The binder covers a surface on a protein-glutamate methylesterase from Methylococcaceae made up of the C-terminal helix, the strands beside it and the edge of a neighboring helix. The patch mixes alanines, leucines and tyrosines with several charged side chains.

Target sequence: MYRLLTIGFSAGGIPLAQHIFAALPASYPMPIAVVAHLPAGEDCDLVEVLASSTALRVVMAEDKSPLEPGMVYVAPPDYHLLVEKSGRLALSVDPPVKSVRPSIDVLFQSAAEAFEKDLIAVALSGANSDGVQGMAAVKELGGLTIVLDPLQTDIHTLPAAVVEAVDVDYVANIEEIASLLRAALEQA

Starting minibinder, 63 residues: MPTEEEAIEEAREELSPEDFERFMRFYEREKREPPQVEAEPRVRALLFMKHKLLERREEERRQ

Predicted structure:
Amino acid sequence: MYRLLTIGFSAGGIPLAQHIFAALPASYPMPIAVVAHLPAGEDCDLVEVLASSTALRVVMAEDKSPLEPGMVYVAPPDYHLLVEKSGRLALSVDPPVKSVRPSIDVLFQSAAEAFEKDLIAVALSGANSDGVQGMAAVKELGGLTIVLDPLQTDIHTLPAAVVEAVDVDYVANIEEIASLLRAALEQA
Amino acid sequence: MPTEEEAIEEAREELSPEDFERFMRFYEREKREPPQVEAEPRVRALLFMKHKLLERREEERRQ
Repeated sequence: MYRLLTIGFSAGGIPLAQHIFAALPASYPMPIAVVAHLPAGEDCDLVEVLASSTALRVVMAEDKSPLEPGMVYVAPPDYHLLVEKSGRLALSVDPPVKSVRPSIDVLFQSAAEAFEKDLIAVALSGANSDGVQGMAAVKELGGLTIVLDPLQTDIHTLPAAVVEAVDVDYVANIEEIASLLRAALEQA
Repeated sequence: MPTEEEAIEEAREELSPEDFERFMRFYEREKREPPQVEAEPRVRALLFMKHKLLERREEERRQ
């Protein structure tokens, strides 16, 4: 049924992503692709931080990498992360989108084109609207669209913009998102 | 939003016996296994699962 999970966030999103990854079983059957924007001057290694909270295997995405179950692929700094129609990952140095690279829009759009109804896309907290156009593409192409409830975060620009622009399938708090993602496993 | 009891009863009425058994296995796992999820988040996931099971049946009929 579902074959790819994509997650996008910026400010405030690390604890939320940690919550999700802690709540997923080690045998999670979907590959997961992540784009995060962190504030300038952040000194944390996002791969290490997310790996500390989960039994899933977290790696920095590489160009041409296949998507494997139980793996979390994190976009490296200053490259766009894309999903090719073949189901492989790609890294790109195309210009920034809304002044950001990686861009959540780029991940969501390319994943939607490649996986269509087999895609789940989740947008968490964030301080800009990068991700809104990508989420619209996910919805248009039949993917499952989930966004963090803007009332559940102080850093609500991204989820609020998504809710305004896209008739997403679920507007949910973090515990509901985790439960939805676990329920998606039962569709195999 | 329905209560858990209401969601389970709706699923019993709408799903096939086989799909209801799958639904109930998911519910019992969510209720018992760590990390436990509070009742409200479980209801959202139960309704989602019911919806997806019904969609699968519809897709199978179209094929």

All structures and binding effects here are computed, not measured. Each variant is built on the best design so far and compared with it, and every swap is in the binder.

The first variant swaps R to E at position 22, R to K at 44 and F to V at 48. R22 hydrogen-bonds to the target's tail, R44 pairs with target E176, and F48 lies against target L144, Y170, L180, A183 and A184. The predicted effect on binding is a reduction, with no reliable bound arrangement. Valine may be too small for that hydrophobic patch, though any of the swaps could contribute.

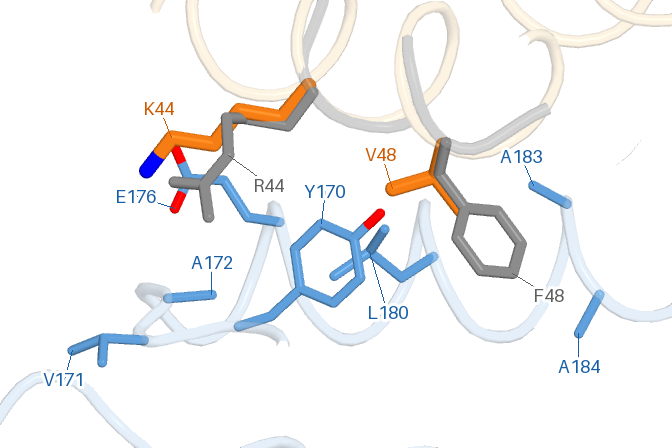
F to V at 48 and R to K at 44 are overlaid on the earlier pose near target Y170, E176 and L180, with old side chains gray, new ones orange and target residues blue. Throughout, dashed lines are the polar contacts of just the one model drawn; the text goes by what most predictions agree on, which may be fewer bonds.

Next, R to E at position 22 comes with F to L at 26 and E to W at 30, all in helix 2. F26 rests on target A183 and E186, and E30 forms a salt bridge with target R182. The combination impairs modelled binding and leaves the placement uncertain. Losing a charge pair while adding an acid near target E186 is a plausible cause.

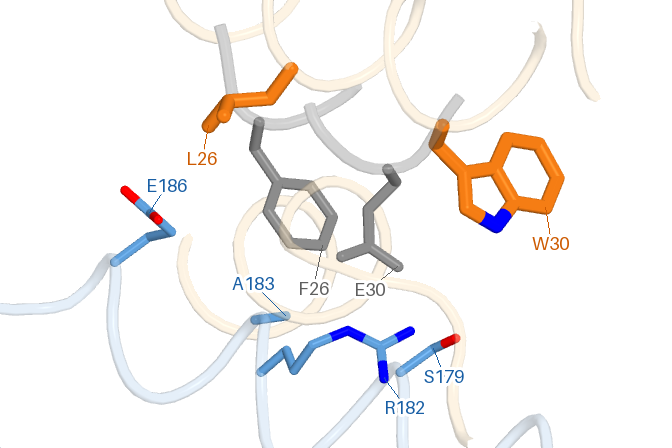
F to L at 26 and E to W at 30 are overlaid on the earlier pose beside target R182, A183 and E186.

E to S at position 40 removes an acid near target E176, while E to K at 60 changes a residue with no lasting contact. Predicted binding is lower, and no clear complex emerges. The contacts don't explain this, since easing repulsion should help.

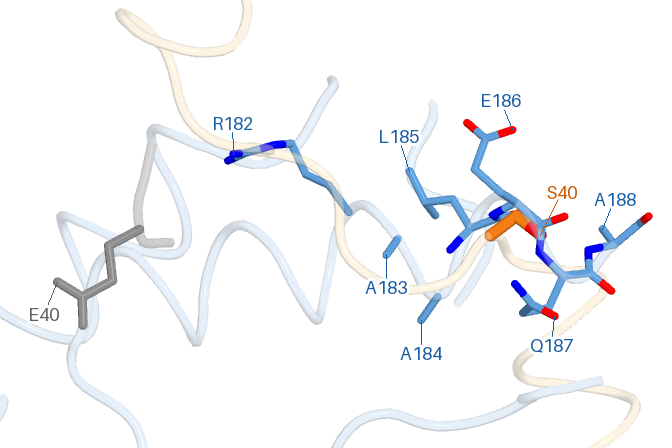
E to S at 40 is overlaid on the earlier pose, with target R182 through A188 drawn.

Another variant swaps E to S at position 38, K to Q at 52 and L to M at 53. Of the old residues, only K52 steadily engages the target, hydrogen-bonding to its Y2. The change is computed to be about affinity-neutral. Q52 rests on target Q187 and S38 grazes target E175, so new contacts may offset the lost one. The starting design stays.

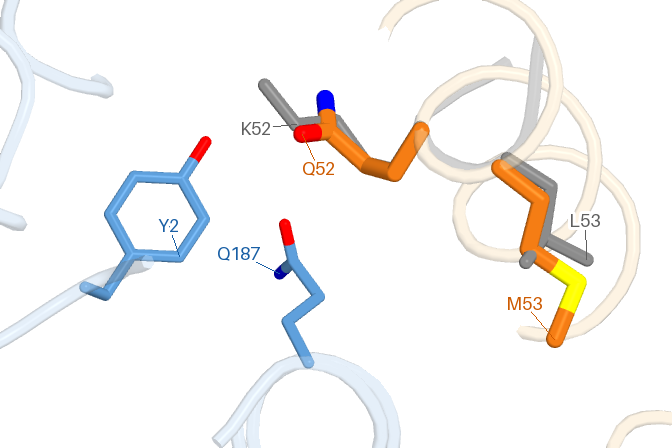
K to Q at 52 and L to M at 53 appear with target Y2 and Q187.

Now take P to Y at position 34, a loop site without a steady partner, and P to A at 41, where proline touches target E175 and E176. After these swaps, the binder is predicted to bind far tighter. Y34 lies against target A23 and R182 and hydrogen-bonds to the A23 backbone, while A41 still touches target E176. The ring probably extends the interface, but alanine may also suit helix 3 better. Both swaps carry forward.

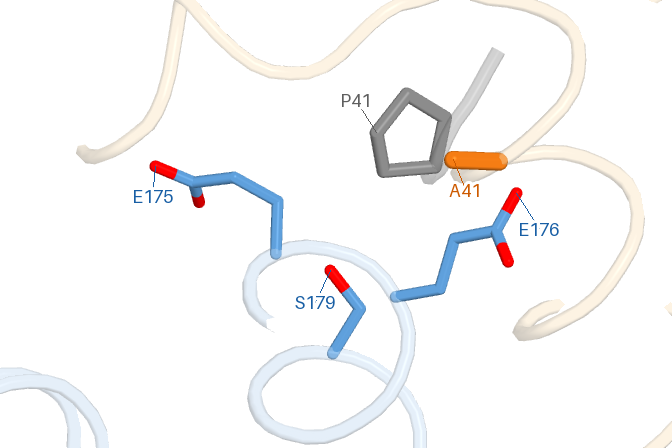
P to A at 41 appears with target E175, E176 and S179.

On that background come E to V at position 30, the partner of target R182, and V to L at 37, which skims target E175, S179 and R182. Against the best design so far, the computed effect is a large reduction in binding. No dependable pose results, perhaps because valine cannot keep the salt bridge.

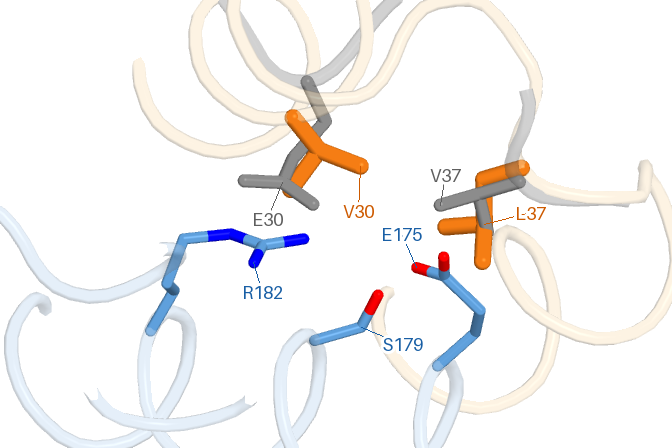
V to L at 37 and E to V at 30 are overlaid on the earlier pose near target E175, S179 and R182.

The next swaps are R to E at position 22, F to M at 26 and A to P at 41. R22 bonds to the backbone of target E186, F26 spans target R182, A183 and E186, and A41 meets target E176. The set weakens predicted binding. E22 only brushes target E186, M26 touches that residue alone, and P41 regains target E175. A thinner contact along helix 2 may be responsible.

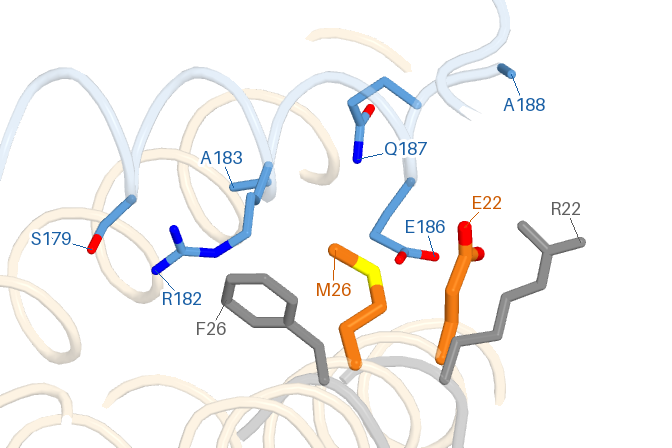
F to M at 26 and R to E at 22 appear with target R182, A183 and E186.

E to A at position 14, away from the interface, accompanies Y to N at 34 and K to L at 52. Y34 and K52 hydrogen-bond to target A23 and Y2, respectively. Expected binding is far lower, with no settled complex. Removing both the loop's ring and the lysine's amino group likely matters most.

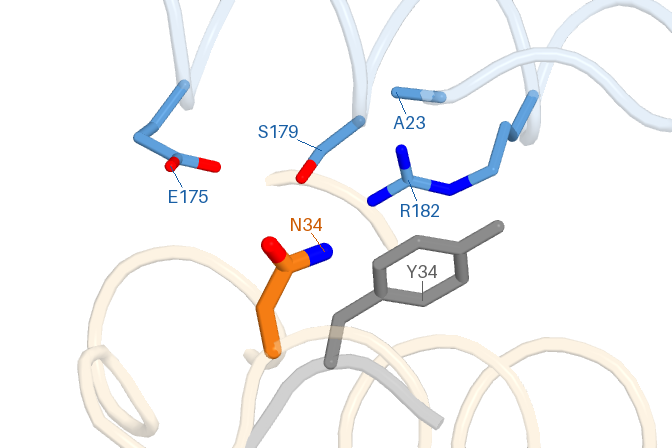
Y to N at 34 is overlaid on the earlier pose near target A23 and R182.

Consider F to N at position 26, Q to N at 36 and R to D at 56. F26 lies on the target helix, Q36 grazes target E175, and R56 bonds to the backbone of target Q187. The change is modelled as strongly affinity-reducing, and the binder cannot be placed reliably. Asparagine offers little packing surface, and aspartate probably cannot replace arginine as a hydrogen-bond donor.

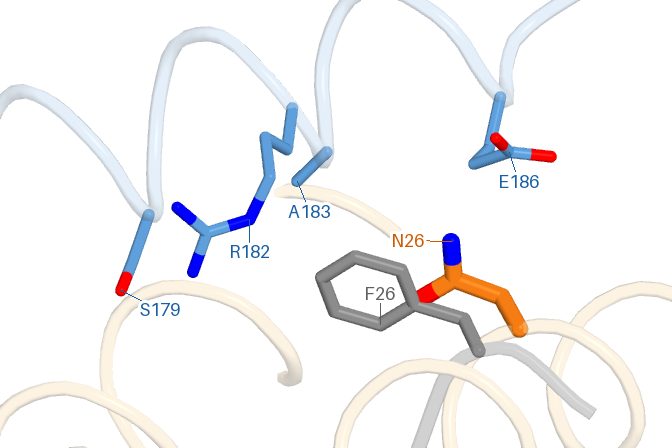
F to N at 26 appears with target R182, A183 and E186.

R to W at position 44 and F to V at 48 alter the partner of target E176 and the ring on the hydrophobic patch. Afterward, the binder is expected to bind far more loosely, with no convincing pose. It plausibly loses charge pairing and nonpolar burial together.

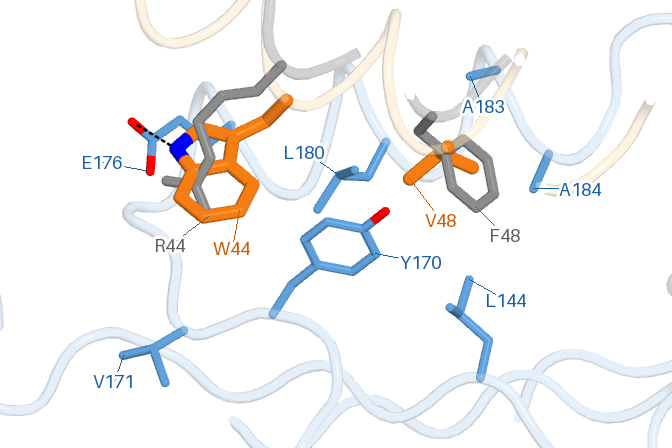
F to V at 48 and R to W at 44 appear with target L144, Y170, E176 and L180.

At the same two contacts, another variant has R to Q at position 44 and F to Y at 48. The predicted effect is a reduction in binding. Q44 hydrogen-bonds to target E176 and the V171 backbone, and Y48 covers the same residues as phenylalanine. The cost may lie in losing the charge or burying a hydroxyl, so a well-filled interface can still be a poorer one.

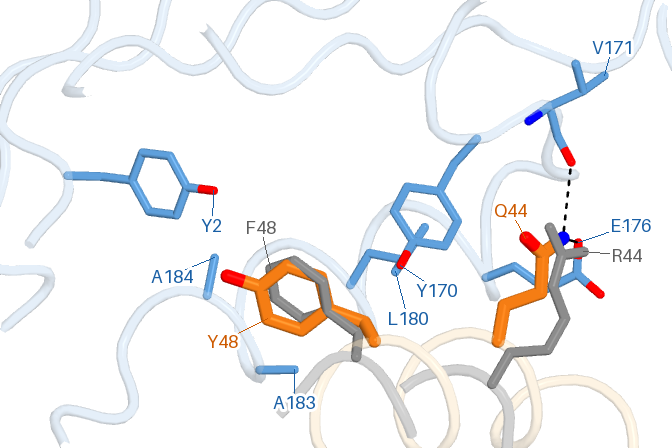
F to Y at 48 and R to Q at 44 appear with target Y170, V171, E176 and L180.

F to R at position 48, again on the hydrophobic patch, comes with L to F at 53 and R to K at 56, whose old residues reach target Q187. This sharply impairs computed binding and leaves the pose unresolved. A charge among leucines and alanines is the likeliest problem.

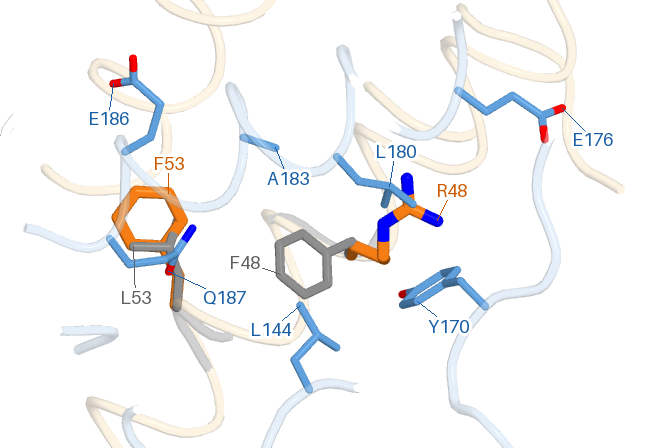
F to R at 48 and L to F at 53 are overlaid on the earlier pose near target L144, L180 and Q187.

Next are Y to M at position 34, A to R at 41 and A to L at 45. Y34 covers target A23 and R182, while the alanines face target E176 and S179. Modelled binding is far lower, without a trustworthy arrangement. Larger side chains may hold the helices apart, even though arginine could complement the nearby acid.

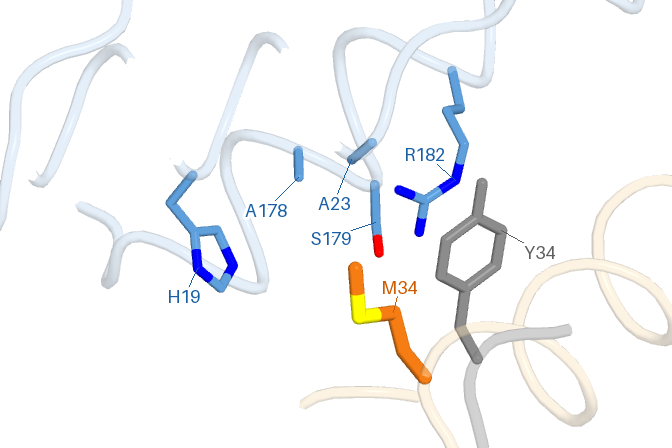
Y to M at 34 appears with target H19, A23 and R182.

E to Y at position 30, A to Y at 41 and R to S at 56 replace residues touching target R182, E176 and Q187, respectively. The change is predicted to be strongly affinity-reducing, and the new contacts are uncertain. A lost salt bridge and crowding at 41 could both contribute.

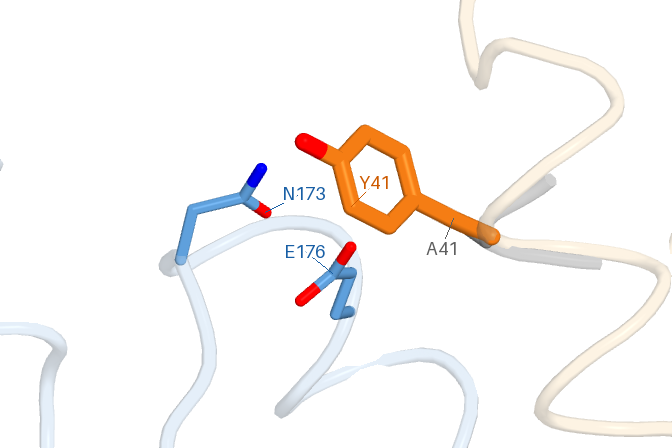
A to Y at 41 is overlaid on the earlier pose beside target N173 and E176.

F to Y at both positions 26 and 48 adds hydroxyls to the rings on the target helix and the hydrophobic patch. The binder is then expected to bind far more loosely, and no firm pose is found. The drop exceeds that of the earlier Y48 variant, suggesting that position 26 also dislikes a hydroxyl, although the two variants differ at 44 too.

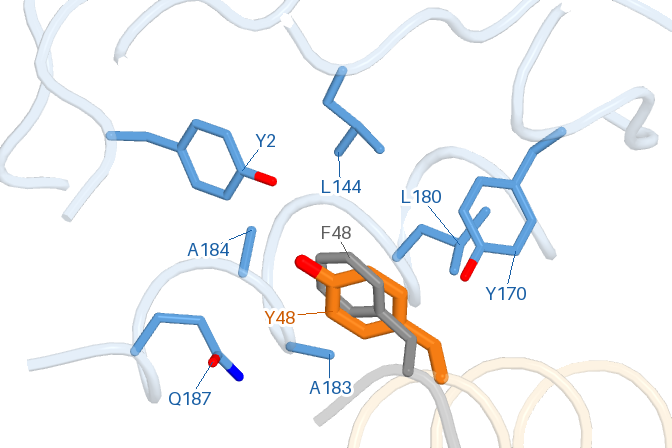
F to Y at 48 appears with target L144, Y170, L180 and A184.

Then come E to D at position 30, Y to F at 34 and M to F at 49. E30 pairs with target R182, Y34 bonds to target A23, and M49 touches target E186. The computed effect on binding is an improvement. D30 keeps the salt bridge, F34 still covers target A23 and R182, and F49 rests on target E186. Binder R44 also regains a bond to the target V171 backbone. The ring at 34 seems to matter more than its hydroxyl, but no single swap can take the credit. All three carry forward.

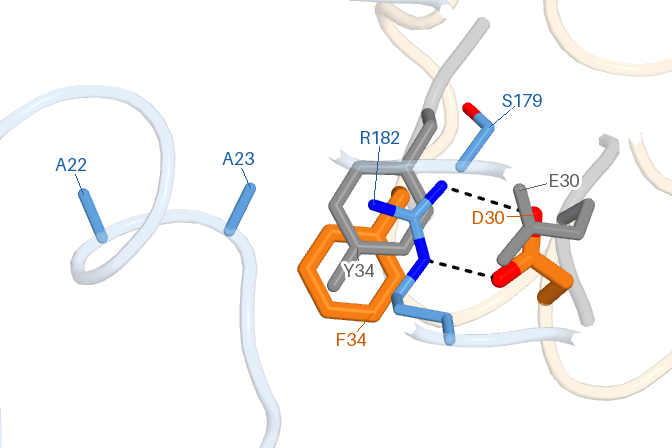
Y to F at 34 and E to D at 30 appear with target A22, A23 and R182.

F to K at position 26, F to W at 34 and R to A at 44 change both rings touching target R182 and the partner of target E176. The combination greatly impairs predicted binding, leaving no credible complex. Lost packing and charge pairing could explain it, so tryptophan's own effect is unknown.

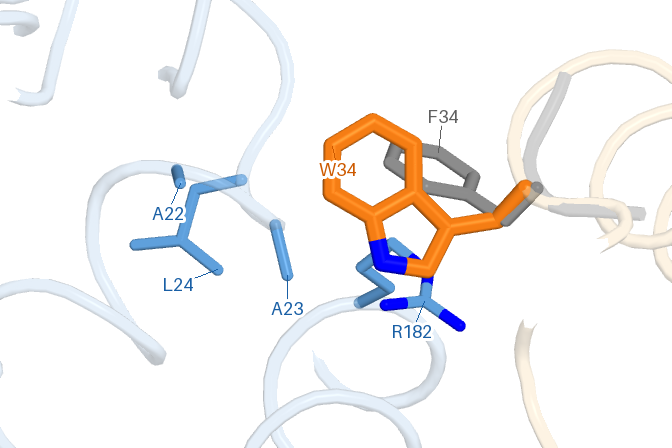
F to W at 34 is overlaid on the earlier pose near target A22, A23 and R182.

The best design overall carries D30, F34, A41 and F49. It has a confidently modelled interface and is predicted to bind far better than the start.

Final sequence: MPTEEEAIEEAREELSPEDFERFMRFYERDKREFPQVEAEARVRALLFFKHKLLERREEERRQ

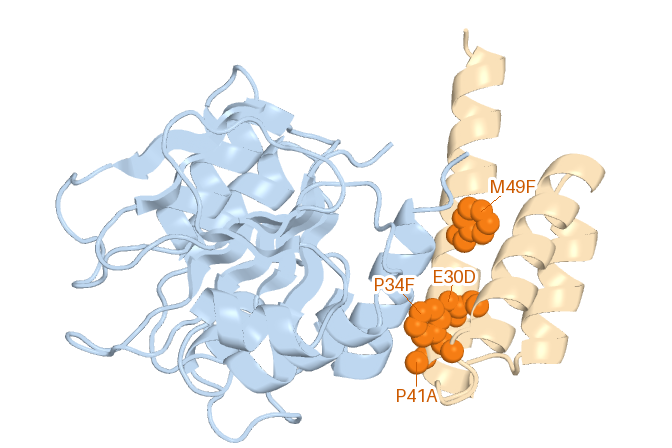
The final complex shows the target in pale blue and the binder in pale orange, with side chains that differ from the start as orange spheres.

For this target, the predictions favor phenylalanine at binder position 48 on the patch around target L144, Y170 and L180, and at 26 against the C-terminal helix. They also favor phenylalanine or tyrosine at 34, reaching target A23 and R182. Around these rings, the preferred pattern is an acid at 30 for target R182, arginine at 44 for target E176, and alanines at 41 and 45 where the helices meet. Binder R22, R29 and F49 engage the target's tail, while K52 reaches target Y2 but appears replaceable by glutamine.

The predictions argue against smaller or more polar residues at 26 and 48, losing the ring at 34, removing the charges at 30 and 44, an acid at 22, and bulk at 41 or 45. Because every variant combines swaps, each of these preferences is an inference from the overall pattern.